User: How does this minibinder sit on its target, the Escherichia coli UPF0153 protein YeiW?

Target: MECRPGCGACCTAPSISSPIPGMPDGKPANTPCIQLDEQQRCKIFTSPLRPKVCAGLQASAEMCGNSRQQAMTWLIDLEMLTAP

Starting design: SLERRLRRQARRLWEIIEQNGATVSRRDPDRAMRPLSEFLRAVKSGRASDSELERAFNRLANAVAPLQ

Folding the sequences together gives this model.
Amino acid sequence: MECRPGCGACCTAPSISSPIPGMPDGKPANTPCIQLDEQQRCKIFTSPLRPKVCAGLQASAEMCGNSRQQAMTWLIDLEMLTAP
Amino acid sequence: SLERRLRRQARRLWEIIEQNGATVSRRDPDRAMRPLSEFLRAVKSGRASDSELERAFNRLANAVAPLQ
């Protein structure tokens, strides 16, 4: 499965604890990444500066669903249900 | 509670998937995601027994174990 162009769900919904260019402390859940552009694409997608966790997370039917909304819902549910 | 402990452990397993998703299986990226989604649905339902939660969690843990 391939990522939808302009989806942005993985750059918004999950919390990220490792440093991101422009966000040295990582990213809170449900917060657009600073590297996300106006078209919901990652500015550093092909850059070696892209965090390992971002590069490791692959598109999948369970996570991505059929739309940005479905992906956002799944990821927000994950964050909520696994929060401390 | 059992549910809360399993939810915390599932968070750790999700973090492993994030870091290593490409190494699990290039042909089946849902290998770990499917049991994770099943576990989350069971928790979200509010109706899963402790045994159902443990079984769903164990399937998730087994899918993630090769990444560790």
């Amino acid at each position: 499965m391939e990522c939808r162009p302009g989806c942005g769900a993985c750059c918004t919904a999950p919390s990220i604890s490792s440093p991101i260019p422009g966000m040295p402390d990582g990213k809170p859940a449900n917060t657009p990444c600073i590297q996300l552009d106006e078209q919901q694409r990652c500015k550093i997608f092909t850059s070696p500066l892209r965090p390992k966790v971002c590069a490791g997370l692959q598109a999948s039917a369970e996570m991505c669903g059929n739309s940005r909304q479905q992906a956002m819902t799944w990821l927000i549910d994950l964050e909520m249900l696994t929060a401390p | 509670s059992l549910e809360r402990r399993l939810r915390r452990q599932a968070r750790r397993l999700w973090e492993i998937i994030e870091q290593n998703g490409a190494t699990v299986s290039r042909r089946d990226p849902d290998r770990a995601m499917r049991p994770l989604s099943e576990f989350l649905r069971a928790v979200k339902s509010g109706r899963a027994s402790d045994s159902e939660l443990e079984r769903a969690f164990n399937r998730l843990a087994n899918a993630v174990a090769p990444l560790q």

Expert: The binder uses its first two helices. Its Trp14, Leu36 and Leu40 cover a hydrophobic patch around target Trp74 and Leu78. Binder Arg11 and Lys44 form salt bridges with target Glu79 and Asp77, respectively. All structures and outcomes here are computed predictions, not measurements.

User: What does R34Y/K44N do?

Expert: Predicted binding is slightly reduced. In helix 2, Tyr34 rests against target Glu62 as arginine did. Asn44 still touches target Leu81 but, being short and neutral, gives up the Asp77 salt bridge, a plausible cost.

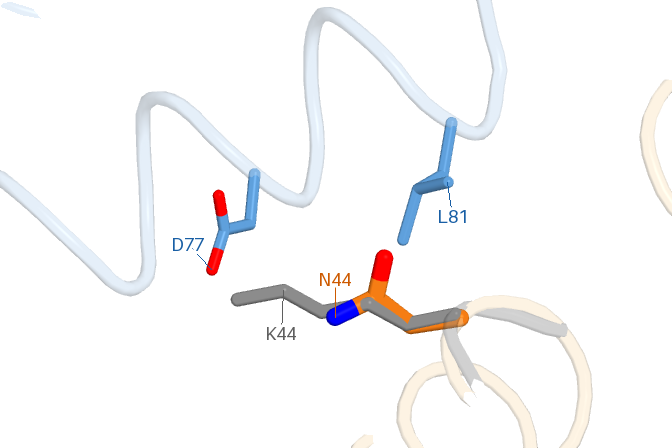
K44N beside target Asp77 and Leu81, with the old side chain gray, the new one orange and target residues blue. Only one of the repeated predictions is pictured each time, with dashes for its possible hydrogen bonds; the description keeps to bonds found in a majority of the models.

User: And D28L/N58D?

Expert: This leaves predicted binding essentially unchanged. Neither position, in binder helices 2 and 3, makes lasting contact with the target before or after.

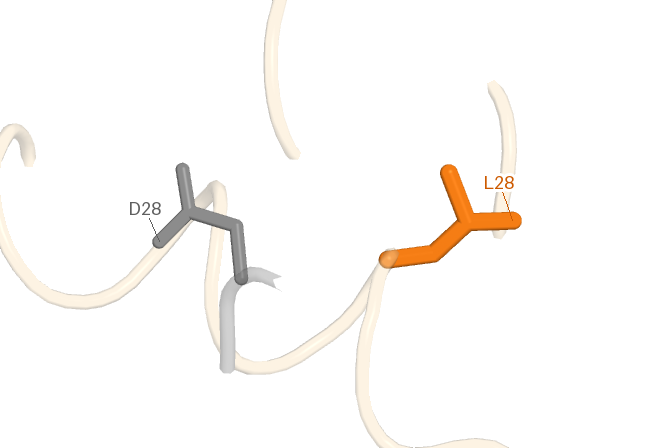
D28L, with the old binder overlaid on the new pose and no target residue near enough to draw.

User: How about P29K/M33Q?

Expert: Predicted binding is about the same. Unlike proline, Lys29 hydrogen-bonds to the backbone of target Gly56 and Gln58. Gln33 bonds to target Ser60 but loses methionine's contact with Met63, so polar gains may offset lost packing.

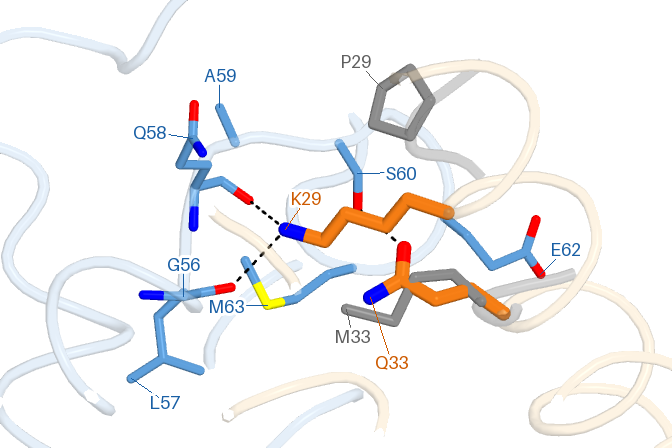
M33Q and P29K near target Gly56, Gln58, Ser60, Glu62 and Met63.

User: What happens with L40S/K44Y?

Expert: Predicted binding is reduced, so the starting design stays. Small, polar Ser40 cannot match leucine's packing against target Leu78 and Leu81. Tyr44 adds backbone hydrogen bonds and touches target Met80, but forfeits the Asp77 salt bridge. Either loss could matter.

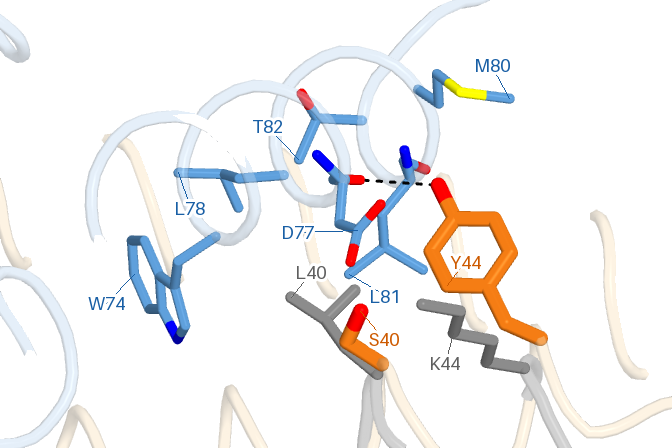
K44Y and L40S with target Asp77, Leu78, Met80 and Leu81.

User: What about E15N/E18R?

Expert: Predicted binding is greatly improved, making this mutant the best design so far. In helix 1, Arg18 keeps glutamate's contacts, while also lying against target Leu57 and hydrogen-bonding to the target's Ser15 backbone. Binder position 15 has no stable contact either way. Arginine's reach may help, as may removing negative charge, but the changes are not separated.

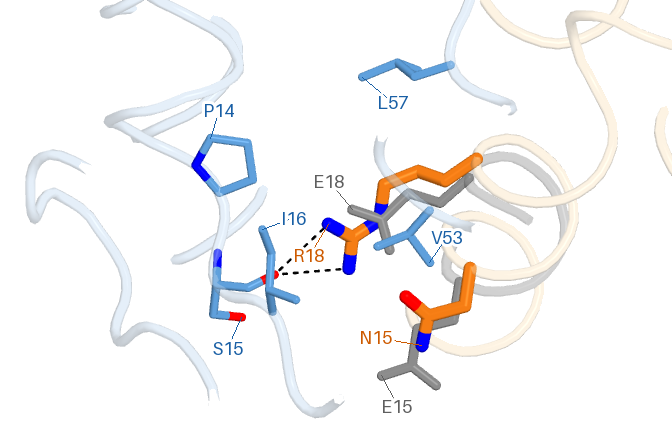
E18R and E15N near target Ser15, Val53 and Leu57.

User: Building on that, P29L/V43A?

Expert: Predicted binding is effectively unchanged. Leu29 keeps proline's contact with target Gln58 but not Ser60, and binder residue 43 only grazes target Leu81 in either form.

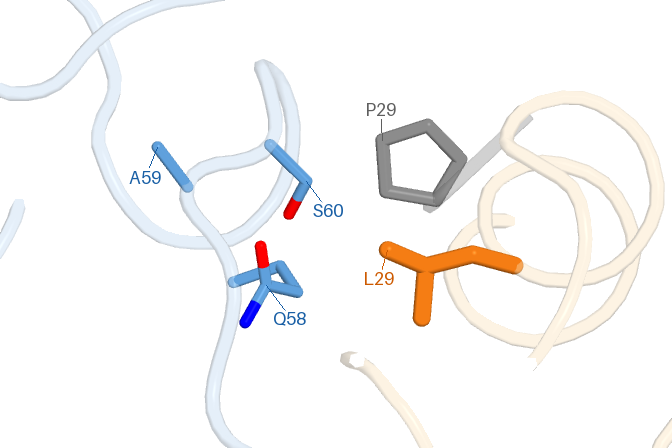
P29L beside target Gln58, Ala59 and Ser60.

User: How does R18V/P29R/A56L/P66E fare?

Expert: It slightly reduces predicted binding. Val18 still meets target Val53 and Leu57, but the hydrogen bonds to the target's Ser15 and Leu57 backbone disappear, perhaps loosening the fit. Arg29 bonds to the backbone of target Ala59, while both helix 3 changes lie outside the interface.

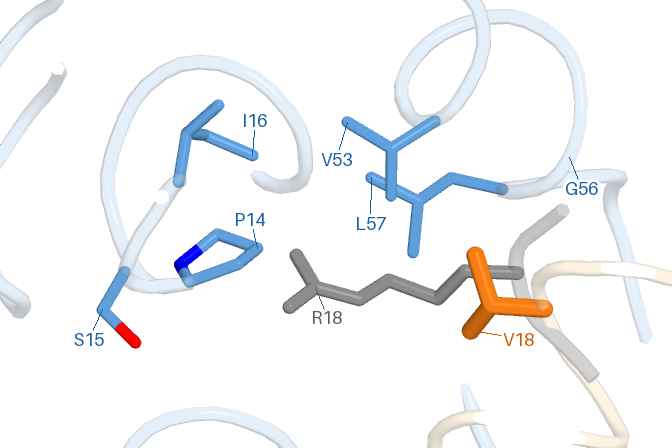
R18V among target Ser15, Val53, Gly56 and Leu57.

User: And N15E/V43A?

Expert: Here predicted binding is reduced. Glu15 merely brushes target Val53, and Ala43, like valine, hardly reaches target Leu81. These contacts do not explain the drop.

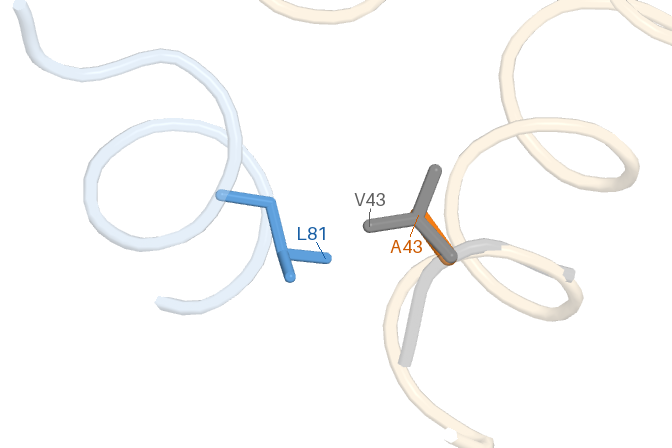
V43A beside target Leu81.

User: What comes of R4M/Q19I/P29L/S51A?

Expert: Predicted binding is slightly improved, and all four changes carry forward. Where glutamine touched target Val53, Ile19 also meets Lys52, suggesting that an aliphatic side chain suits this spot. Leu29 stays against target Gln58, while binder Met4 and Ala51 have no consistent partner. No single change can take the credit.

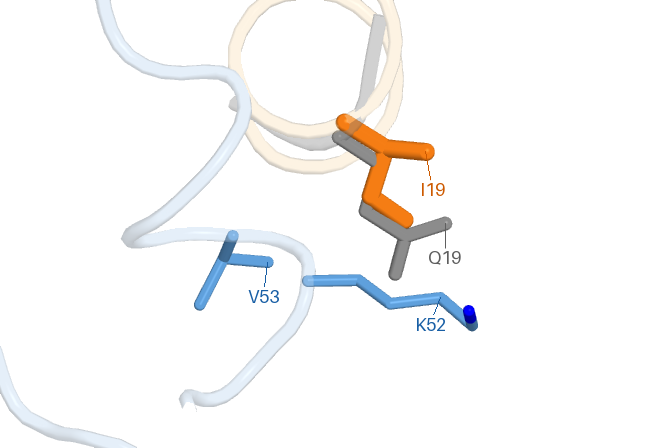
Q19I with target Lys52 and Val53.

User: What does V43A/D50Q do?

Expert: This mutant slightly improves predicted binding and becomes the best design so far. The contacts offer no reason: Ala43 still skims target Leu81, and binder position 50 remains off the interface.

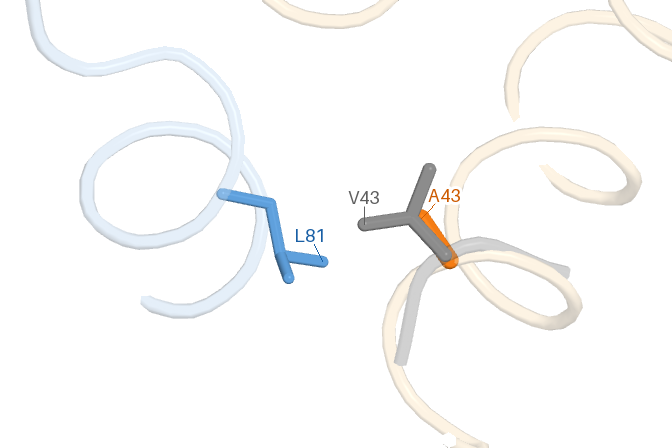
V43A next to target Leu81.

User: How about R11N/M33R?

Expert: Predicted binding is sharply reduced. Asn11 holds on to target Thr82 but loses arginine's salt bridge to Glu79 and hydrogen bond to Ser15. Arg33 adds hydrogen bonds to target Gly56, Gln58 and Ser60, yet puts a charge against hydrophobic Met63 and Trp74. Either change could be responsible.

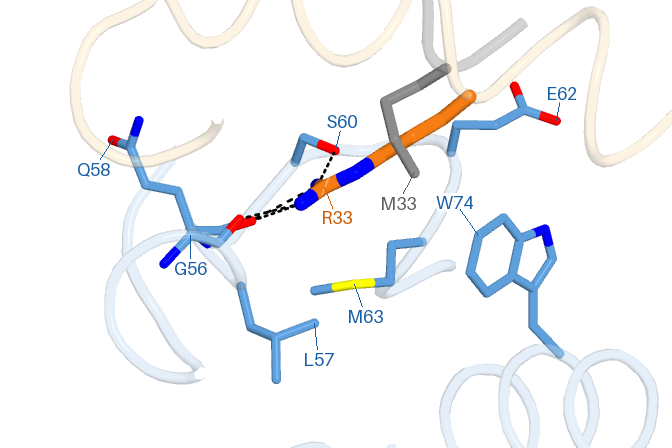
M33R among target Gly56, Gln58, Ser60, Met63 and Trp74.

User: And I19Y/G21L?

Expert: The pair greatly reduces predicted binding. Tyr19 trades contact with target Lys52 for hydrogen bonds to Ser17. Leu21 presses against target Gly56 and Leu57, where glycine had no side chain, and binder Trp14 and Arg18 lose their hold on that leucine. The added bulk may push helix 1 away from the target loop.

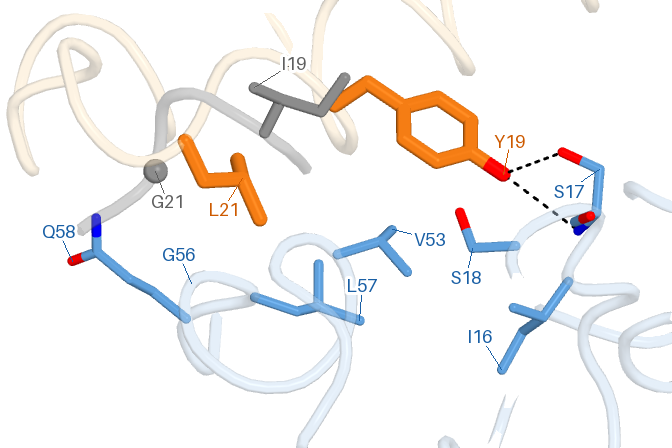
I19Y and G21L near target Ser17, Val53, Gly56 and Leu57.

User: What happens with W14V/R26L?

Expert: Predicted binding is strongly reduced. Trp14 spans target Leu57, Trp74 and Leu78, whereas valine reaches only Leu78, probably leaving a gap. Leu26 touches target Gln58 but loses arginine's hydrogen bonds to the Met1 and Ala59 backbone. Binder Arg11 also loses its salt bridge, so the disturbance extends beyond the changed positions.

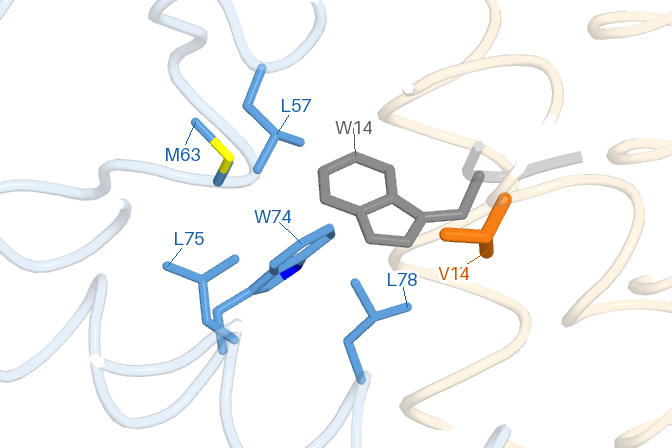
W14V facing target Leu57, Trp74, Leu75 and Leu78.

User: What about E3S/N15E/P35A/A56L?

Expert: Predicted binding is improved, and the changes are kept. Binder positions 3, 35 and 56 make no sustained contact, and Glu15, like asparagine, only grazes target Val53. Elsewhere, binder Met4 and Arg7 gain contacts with the target's tail, Thr82 to Pro84, while Arg7 leaves Leu81. Replacing proline may steady helix 2, though that is an inference. N15E also appeared in a mutant that fared worse, so its own effect is unclear.

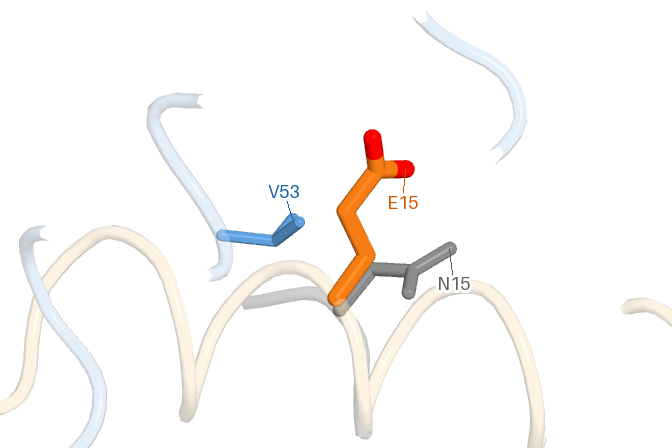
N15E beside target Val53.

User: And E15D/I19M?

Expert: Predicted binding is practically unchanged. Asp15 stays at the fringe of target Val53, and binder Met19 covers target Lys52 and Val53 as isoleucine does, suggesting that either side chain serves.

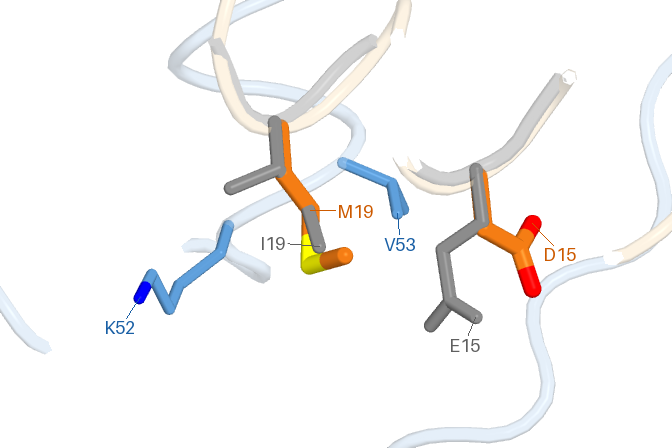
I19M and E15D with target Lys52 and Val53.

User: Which design is best overall?

Expert: It is the one produced by E3S/N15E/P35A/A56L, with a confidently modelled interface and greatly improved predicted binding over the start. Altogether it carries E3S/R4M/E18R/Q19I/P29L/P35A/V43A/D50Q/S51A/A56L, with position 15 back to glutamate.

Final design: SLSMRLRRQARRLWEIIRINGATVSRRDLDRAMRALSEFLRAAKSGRASQAELERLFNRLANAVAPLQ

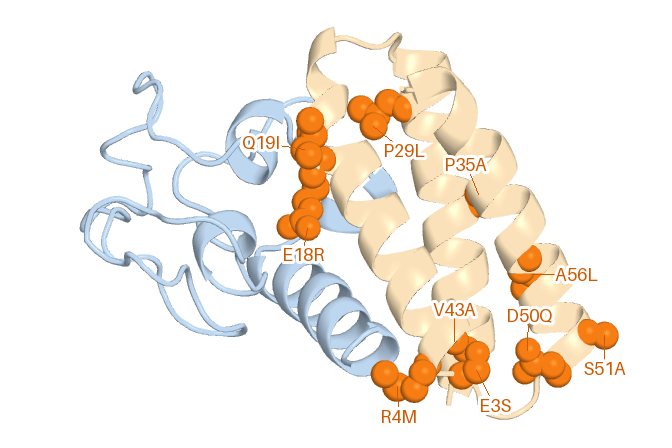
The final complex, with the target pale blue, the binder pale orange and side chains that differ from the start as orange spheres.

User: What does this target want from a binder?

Expert: The predictions favor a hydrophobic center flanked by long, positively charged side chains, though every mutant combines changes, so individual roles are inferred. Binder Trp14, Met33, Leu36 and Leu40 cover the target's patch around Trp74, Leu78 and Leu81, while binder Arg11 and Lys44 pair with target Glu79 and Asp77.

Along target Lys52 to Leu57, they favor a binder with arginine at 18, isoleucine or methionine at 19, and small Gly21 and Ala22, whose backbones hydrogen-bond to target Gly56. Binder position 29 appears tolerant. They argue against shrinking residues 14 or 40, removing either salt bridge, placing a charge at 33, or crowding 19 and 21 with bulkier side chains, even when the replacement brings new hydrogen bonds.